The target is DNA polymerase subunit beta from a Candidatus Bathyarchaeota archaeon, possibly just one domain of it. The binder is an antibody Fv.

Target: MSKLVRDWRFWCEAIAKAAGEILGSCRVYVFGSVVKGRVTGGSDVDVLIVANQLPRNFRVRGKLKADIEEAANLPLYHPFEIHLATGKEVEENPIYREAVNSGVALPVRKVEK

Starting Fv: VH: EVQLVESGGGLVQPGGSLRLSCAASEFTVSSNDMSWVRQAPGKGLEWVSVIYPRGSTYYADSVKGRFTISRDNSKNTLYLQMNSLRAEDTGVYYCARNDNLHFDYWGQGTLVTVSS VL: DIQMTQSPSSLSASVGDRVTITCQASQDILTFLNWYQQKPGKAPKLLIFDASTLETGVPSRFSASGSGTDFTFTISSLQPEDIATYYCHQSLYNPTTFGQGTRLEIK

Computed backbone of the complex, before any changes:
């Protein structure tokens, strides 16, 4: 089991903080096998970030994901799959709906609160 | 304690302009998404505009092209430039801080009256 | 745009009464629903976010629940200082929208 997956709460909290700094107001949910306690060597950690406003251009979204990974100090090779979604995209995607309903919600704290 | 103080409201004729200000204390405006929300007399709340930490801006359709949200980081102040004002823009304008997709702090509001 | 419909539009109740206000969204908004209190001449104040979470410093007599399209806000024992208009607010879809408000008065 990767050290990164074992310490997933620490890293997902770093991702949530970075998301708040880069995107502003958002909600963050962790889902996947790690949340269900079924951690294996092939385990992934899925992180859903829900924001009101996101660019429609997939390359611009890719830049946002990369900026979040960098601000969270993630290594180049890591098991975290970051999903950016608007409210409409969440409502339309059963996996994202399940993440909101059953995932682990993380606080998104802003600096200087 | 977090405080937001609006100013710049007043009476203006249709077609006129006003610039609203919102001075913030105890937090950094540029590190937060900040919104303007308005309330017509005796009516409910209507979101107007938002500016995000990285500088992108969005507007309600009713004000798009006429209003501009901005900030001055050196003064820790949010602005709303309102041009081509209409009678239906009359109301109290609040600045509000967004936090986790809700508005956790609001200013006291500044009244804008658009009347001929 | 997502329409948020509050019921009732106004109500009167006695001190100590249990007060319930409902809010219905025109589409599924999951748990992205907040409640604000606005006293006359004052700015709105956040009471509850994420459908059911009390904001720091908000008295425990306030509570809320719901998900999807139907949401409920409750004051377990009405106090004189609770005279206000209450607004629900959805924050999942753009533009973010508010209910029309419920004016609460003391008999």
């Amino acid at each position: 089991m990767s050290k990164l997956v074992r310490d997933w709460r620490f890293w997902c909290e770093a991702i949530a903080k970075a998301a708040g700094e880069i995107l502003g107001s958002c909600r963050v949910y962790v889902f996947g096998s790690v949340v269900k306690g079924r951690v294996t060597g092939g385990s992934d950690v899925d992180v859903l970030i829900v924001a009101n406003q996101l660019p429609r251009n997939f390359r611009v979204r890719g830049k946002l994901k990369a900026d979040i990974e960098e601000a969270a100090n993630l290594p180049l090779y890591h098991p975290f799959e970051i999903h950016l979604a608007t409210g409409k995209e969440v409502e339309e995607n059963p996996i994202y709906r399940e993440a909101v309903n059953s995932g682990v919600a993380l606080p998104v704290r802003k600096v200087e609160k | 304690e977090v405080q937001l103080v609006e100013s710049g409201g007043g009476l203006v004729q249709p077609g006129g302009s006003l610039r609203l200000s919102c001075a913030a204390s105890e937090f950094t405006v540029s590190s937060n998404d900040m919104s303007w929300v308005r309330q017509a007399p005796g009516k409910g709340l209507e979101w107007v505009s938002v500016i995000y930490p990285r500088g992108s801006t969005y507007y309600a359709d009713s004000v798009k092209g006429r209003f501009t949200i901005s900030r001055d980081n050196s003064k820790n102040t949010l602005y709303l430039q309102m041009n081509s004002l209409r009678a239906e823009d009359t109301g109290v304008y609040y600045c509000a801080r967004n936090d986790n997709l809700h508005f956790d702090y609001w200013g006291q509001g500044t009244l804008v009256t658009v009347s001929s | 745009d997502i329409q948020m419909t509050q019921s009732p539009s106004s109500l009167s109740a006695s001190v100590g009464d249990r007060v319930t206000i409902t809010c219905q969204a025109s589409q599924d908004i999951l748990t992205f629903l907040n409640w604000y209190q606005q006293k006359p001449g004052k700015a709105p104040k956040l009471l509850i976010f994420d459908a059911s979470t009390l904001e720091t410093g908000v008295p425990s007599r306030f509570s809320a629940s719901g998900s999807g399209t139907d949401f409920t806000f409750t004051i377990s024992s009405l106090q004189p200082e609770d005279i206000a208009t209450y607004y629900c607010h959805q924050s999942l879809y753009n533009p973010t929208t508010f209910g029309q408000g419920t004016r609460l008065e003391i008999k």

The site includes the target's stretch from I22 to Y29, the segment from V50 to P55, helical residues such as G87 and V100, and the tail around K110. Numbering is sequential along each chain, and antibody residues carry a heavy-chain or light-chain label. All structures and outcomes here are computed predictions, not measurements. Each mutant is compared with the baseline, the best design so far, and its swaps are kept only if it does better.

## Mutant 1

Heavy-chain S31N, R54H and Y58K come with light-chain L92N. Heavy-chain S31 has no steady contact, R54 hydrogen-bonds to the target's I22 backbone and Y58 rests on target Q53, while light-chain L92 lies against target G87. Should we expect the binder to improve?

Result: No, expect a steep decline. No reliable pose emerges, and the blame cannot be divided among the swaps.

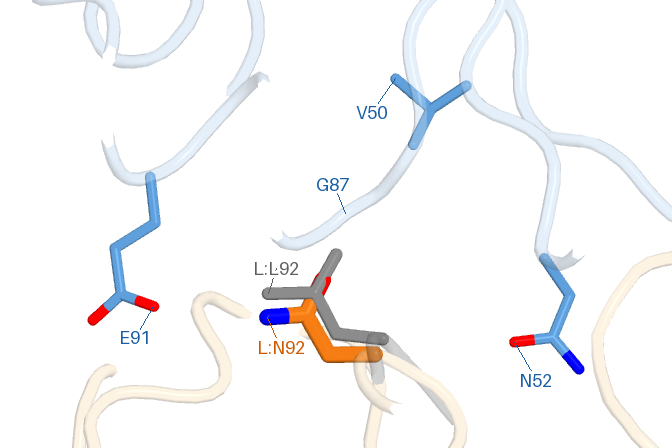
Light-chain L92N near target V50, N52, G87 and E91, with the old side chain gray, the new one orange and the target blue. Throughout, dashed lines are the polar contacts of just the one model drawn; the description keeps to bonds found in a majority of the models.

## Mutant 2

Heavy-chain S56, in CDR-H2, has no lasting contact with the target. In which direction does S56I push predicted binding?

Result: Nowhere; it stays about level. The isoleucine finds no partner either, so its hydrophobic surface apparently goes unused.

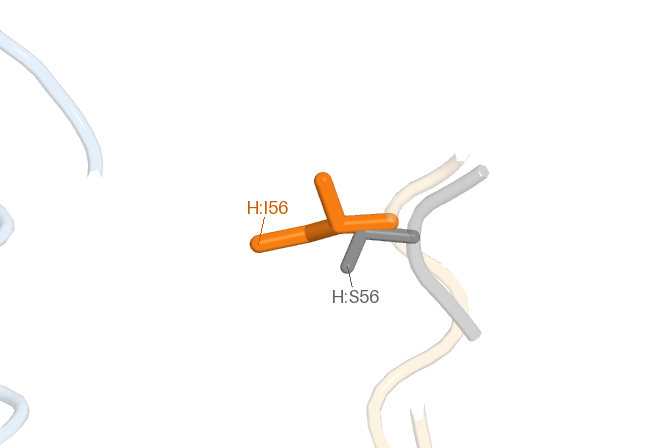
Heavy-chain S56I, with no target residue near enough to draw.

## Mutant 3

Light-chain S91, in CDR-L3, hydrogen-bonds through its backbone to target N52. If S91A were built, would it beat the baseline?

Result: Probably not; they are predicted to be even. Alanine keeps the backbone bond, which needs no hydroxyl.

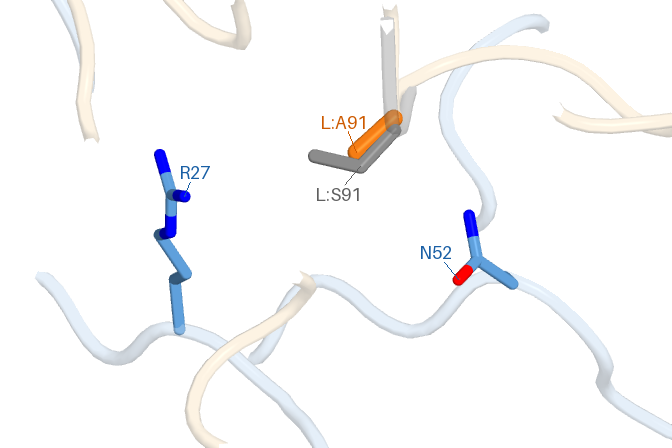
Light-chain S91A beside target R27 and N52.

## Mutant 4

Light-chain Y93, in CDR-L3, lies against target G87, K88 and E91. Would Y93F be preferred over the baseline?

Result: Yes, it is predicted to bind better and becomes the baseline. Phenylalanine touches the same residues, so the contacts leave the gain unexplained. Perhaps the ring is cheaper to bury without its hydroxyl.

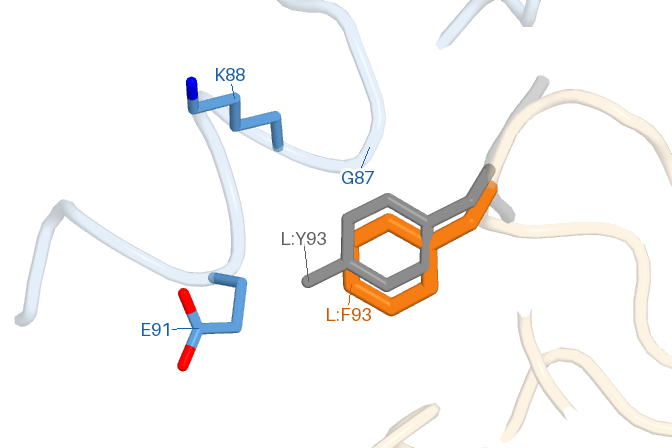
Light-chain Y93F beside target G87, K88 and E91.

## Mutant 5

Heavy-chain D33S and S56I join light-chain T31D and S52T. Heavy-chain D33 touches target G24, hydrogen-bonds to the S25 backbone and forms a salt bridge with K110. Light-chain T31 grazes target R27, Y29 and V100, and neither serine has a steady contact. Should we expect an improvement?

Result: Yes, a large one is expected, and all four swaps carry forward. Heavy-chain S33 hydrogen-bonds to the target's L23 backbone, and I56 now reaches target L64. Light-chain D31 pairs with the positive target R27, while T52 stays unengaged. The new charge pair and hydrophobic contact plausibly help, but no swap can claim the gain, and S56I alone was neutral.

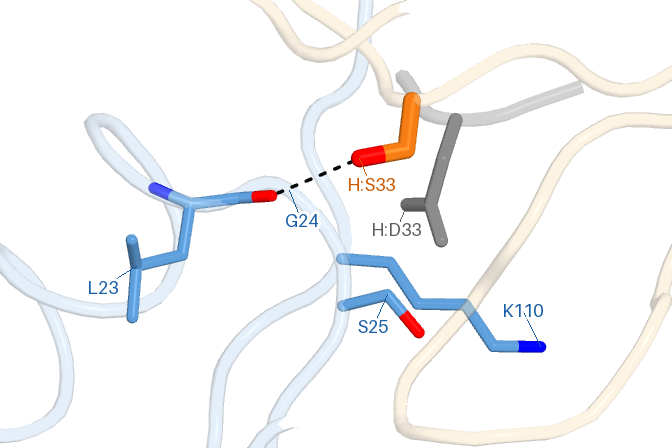
Heavy-chain D33S near target L23, G24, S25 and K110.

## Mutant 6

The heavy chain takes S31T, Y58L, R97S and D104S. Its S31 and R97 brush target V111 and K110 respectively, Y58 rests on target Q53 and L54, and D104 forms a salt bridge with target K110. Which way does predicted binding move?

Result: Sharply downward, with no dependable pose. Losing the aromatic ring or the charge pair could each contribute.

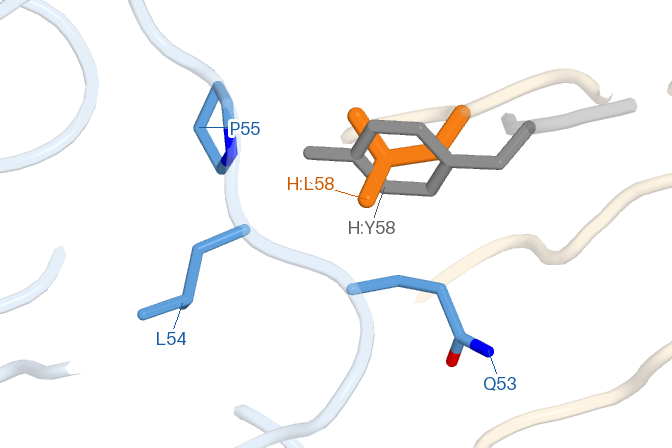
Heavy-chain Y58L near target Q53, L54 and P55.

## Mutant 7

Heavy-chain Y52, in CDR-H2, hydrogen-bonds to the backbone of target Q53. Would Y52Q beat the baseline?

Result: Most likely, yes; binding is predicted to improve, and the swap is kept. Glutamine only skims target L23 and Q53, but heavy-chain D99 and L101 gain contacts with target S25, while some others are lost. Removing the bulky ring may let CDR-H3 settle more favorably.

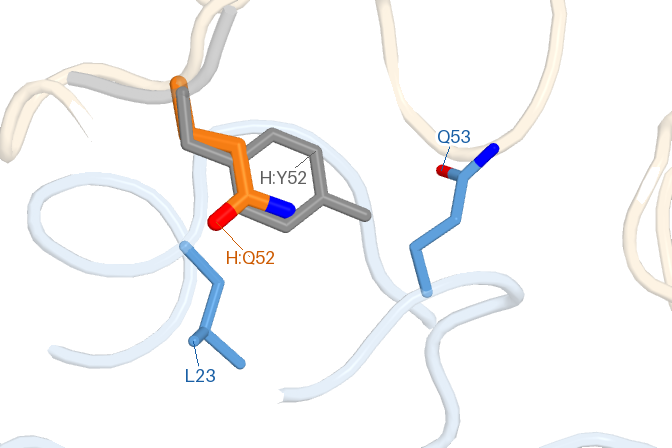
Heavy-chain Y52Q beside target L23 and Q53.

## Mutant 8

Heavy-chain I56V and Y58H accompany light-chain D31E and D50E. Heavy-chain I56 touches target L64, Y58 touches target Q53 and L54, and both light-chain aspartates pair with target R27. Would this mutant be preferred?

Result: No, the baseline is predicted to bind far better. Heavy-chain H58 and light-chain E50 keep their partners, but heavy-chain V56 loses L64 and light-chain E31 loses R27. Side-chain length may matter even when the chemistry is conserved.

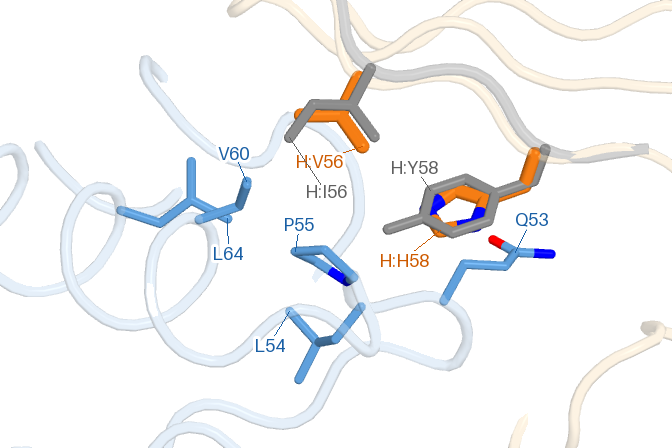
Heavy-chain Y58H and I56V near target Q53, L54, P55, V60 and L64.

## Mutant 9

Heavy-chain N98, in CDR-H3, makes a backbone hydrogen bond to target K110. If we introduce N98R, should the binder improve?

Result: No, expect a large decline. The model finds no convincing pose. A long, positive side chain may crowd the loop or repel K110.

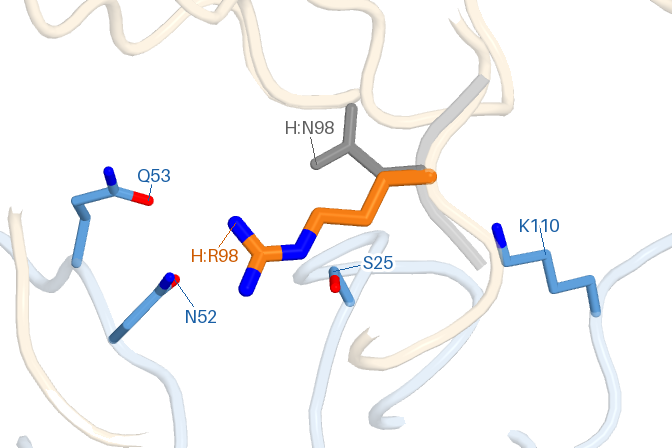
Heavy-chain N98R laid onto the earlier design's pose, near target S25, N52, Q53 and K110.

## Mutant 10

The heavy chain takes S33D, I56V, Y58K and D99N. Its S33 contacts target L23 and G24, I56 meets L64, and Y58 meets Q53 and L54. Heavy-chain D99 hydrogen-bonds to target S25 and pairs with K110. Where does this push predicted binding?

Result: Far downward. Heavy-chain D33 bonds to the target's S25 backbone, but N99 loses the salt bridge, V56 loses L64 and K58 keeps only Q53. These losses may add up.

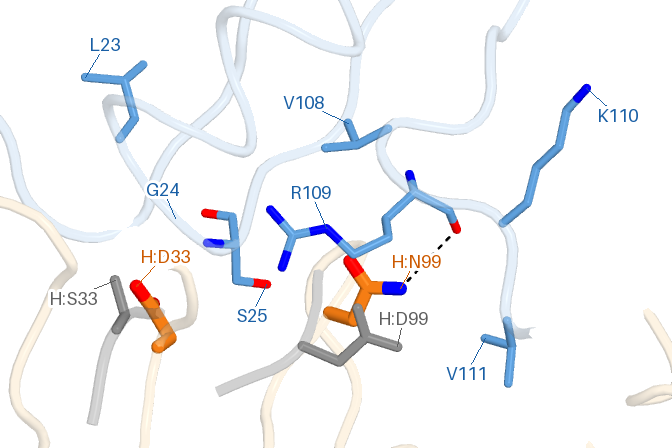
Heavy-chain S33D and D99N near target L23 to S25 and V108 to V111.

## Mutant 11

Heavy-chain L101, in CDR-H3, nestles against target S25, C26 and R27, with a backbone bond to S25. Would L101W outdo the baseline?

Result: Probably not; it is predicted to fall far short, without a trustworthy pose. Tryptophan is likely too large for this spot.

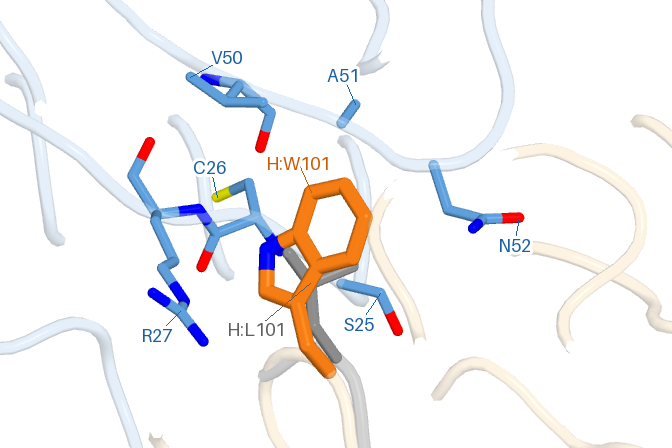
Heavy-chain L101W near target S25 to R27 and V50 to N52.

## Mutant 12

Heavy-chain L101I comes with light-chain D31V, L92M and F93L. Heavy-chain L101 lies along target S25 to R27. Light-chain D31 pairs with target R27, L92 touches and backbone-bonds to G87, and F93 covers G87, K88 and E91. Is this mutant preferable?

Result: No, predicted binding strongly favors the baseline. The pose becomes uncertain. Removing a charge and a ring while reshaping both leucines leaves several possible causes.

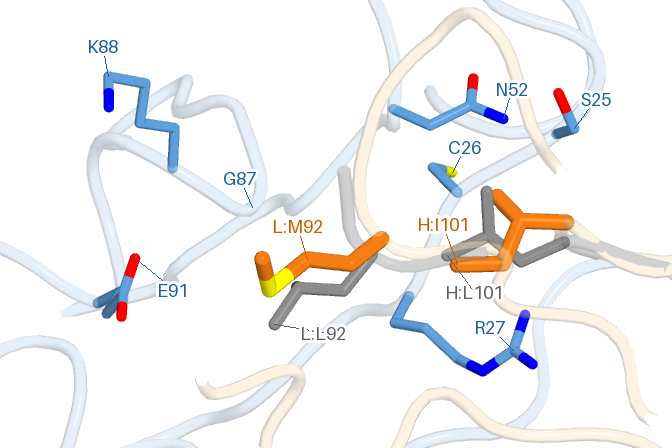
Heavy-chain L101I and light-chain L92M near target S25 to R27, N52, G87, K88 and E91.

## Mutant 13

Light-chain F32, in CDR-L1, spans target R27, V50 and V100. Should we expect F32I to improve the binder?

Result: No, expect a marked decline. Isoleucine retains only R27, which suggests that covering the valines takes a broad ring as well as hydrophobicity.

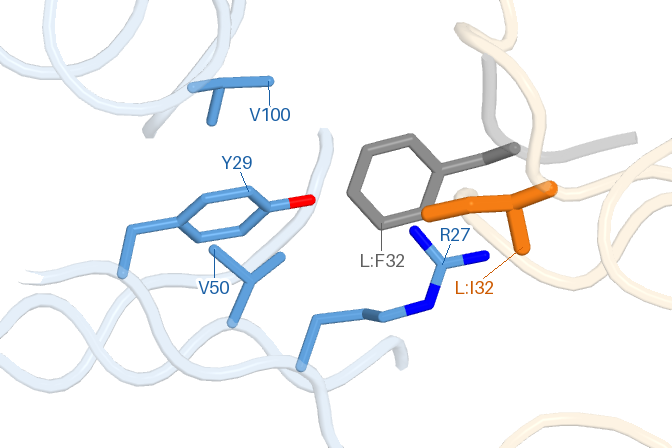
Light-chain F32I near target R27, Y29, V50 and V100.

## Mutant 14

Heavy-chain S31, in CDR-H1, just grazes target V111. In which direction does S31W move predicted binding?

Result: It stays roughly put. Tryptophan leans on target E112, but this charged edge probably offers little for a ring to bury.

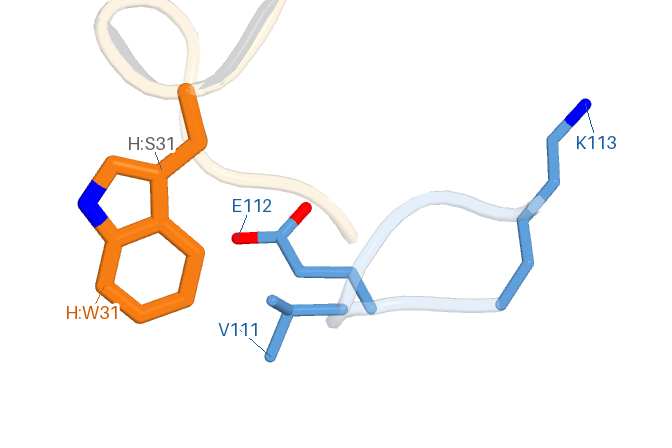
Heavy-chain S31W beside target V111, E112 and K113.

## Mutant 15

Heavy-chain N100, in CDR-H3, touches target C26 and V108 and hydrogen-bonds to both backbones. Would N100L beat the baseline?

Result: Probably not; it is predicted to be much weaker. Leucine still touches V108, but its side chain cannot hydrogen-bond, likely leaving the target's backbone groups unsatisfied.

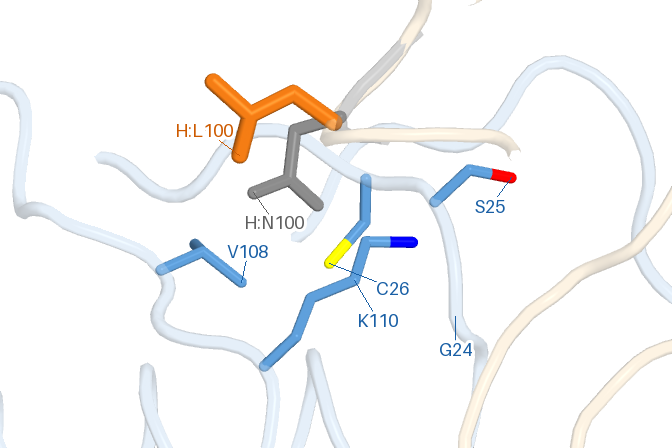
Heavy-chain N100L near target G24 to C26, V108 and K110.

## Mutant 16

Heavy-chain T28W and R54W join light-chain F32Q and L92P. Heavy-chain T28 brushes target K113, and R54 touches target I22 and pairs with D67. Light-chain F32 spans target R27, V50 and V100, and L92 backbone-bonds to G87. Would this mutant be preferred?

Result: No, the baseline is expected to bind much better. No credible pose appears. Losing the ring fits the F32I outcome, but the lost charge or proline's constrained backbone could also matter.

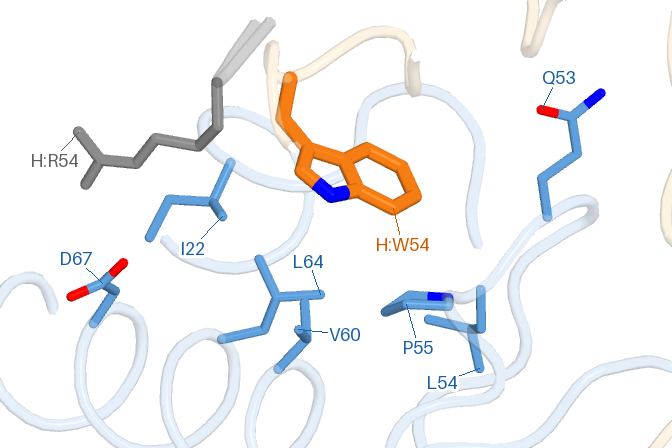
Heavy-chain R54W near target I22, Q53 to P55, V60, L64 and D67.

## Mutant 17

Heavy-chain N100 hydrogen-bonds to the backbones of target C26 and V108. Should we expect N100Q to improve the binder?

Result: No, expect no meaningful change. Glutamine keeps the V108 bond and makes a backbone bond to target S25. Compared with leucine's outcome, this suggests that the amide matters more than its exact reach.

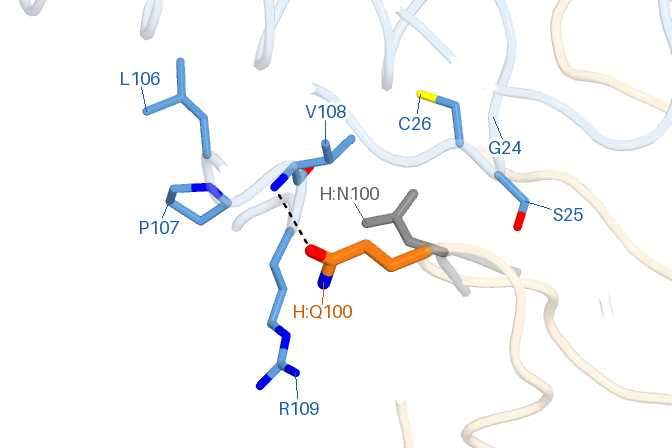
Heavy-chain N100Q near target G24 to C26 and L106 to R109.

## The overall best

Mutant 7 is the best design, with a confidently modelled interface and far better predicted binding than the start. It carries heavy-chain D33S, Y52Q and S56I, and light-chain T31D, S52T and Y93F.

Final Fv: VH: EVQLVESGGGLVQPGGSLRLSCAASEFTVSSNSMSWVRQAPGKGLEWVSVIQPRGITYYADSVKGRFTISRDNSKNTLYLQMNSLRAEDTGVYYCARNDNLHFDYWGQGTLVTVSS VL: DIQMTQSPSSLSASVGDRVTITCQASQDILDFLNWYQQKPGKAPKLLIFDATTLETGVPSRFSASGSGTDFTFTISSLQPEDIATYYCHQSLFNPTTFGQGTRLEIK

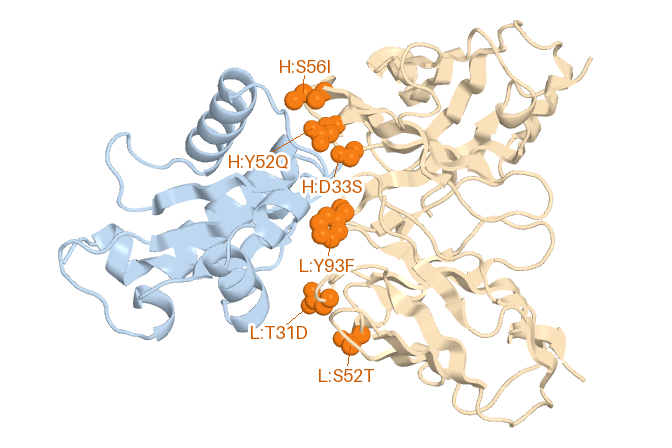
The final complex, with the target pale blue, the binder pale orange and the changed side chains as orange spheres.

## What this target wants

Single swaps give the clearest guidance. The predictions favor an amide at heavy-chain 100 for the target backbone around V108, and leucine over tryptophan at heavy-chain 101 against target S25 to R27. They favor phenylalanine at light-chain 32, over target R27, V50 and V100, and at light-chain 93, along target G87, K88 and E91. At heavy-chain 52, glutamine does better than tyrosine.

Grouped swaps point more tentatively to charge pairing: aspartates at light-chain 31 and 50 for target R27, aspartate at heavy-chain 99 for target K110, and arginine at heavy-chain 54 for target D67. They also support heavy-chain S33 by the target's L23 backbone, I56 against target L64, and Y58 against target Q53 and L54.

The predictions argue against arginine at heavy-chain 98, extra bulk at 101, a nonpolar side chain at 100, and losing the ring at light-chain 32. Added bulk at heavy-chain 31 brings no expected gain.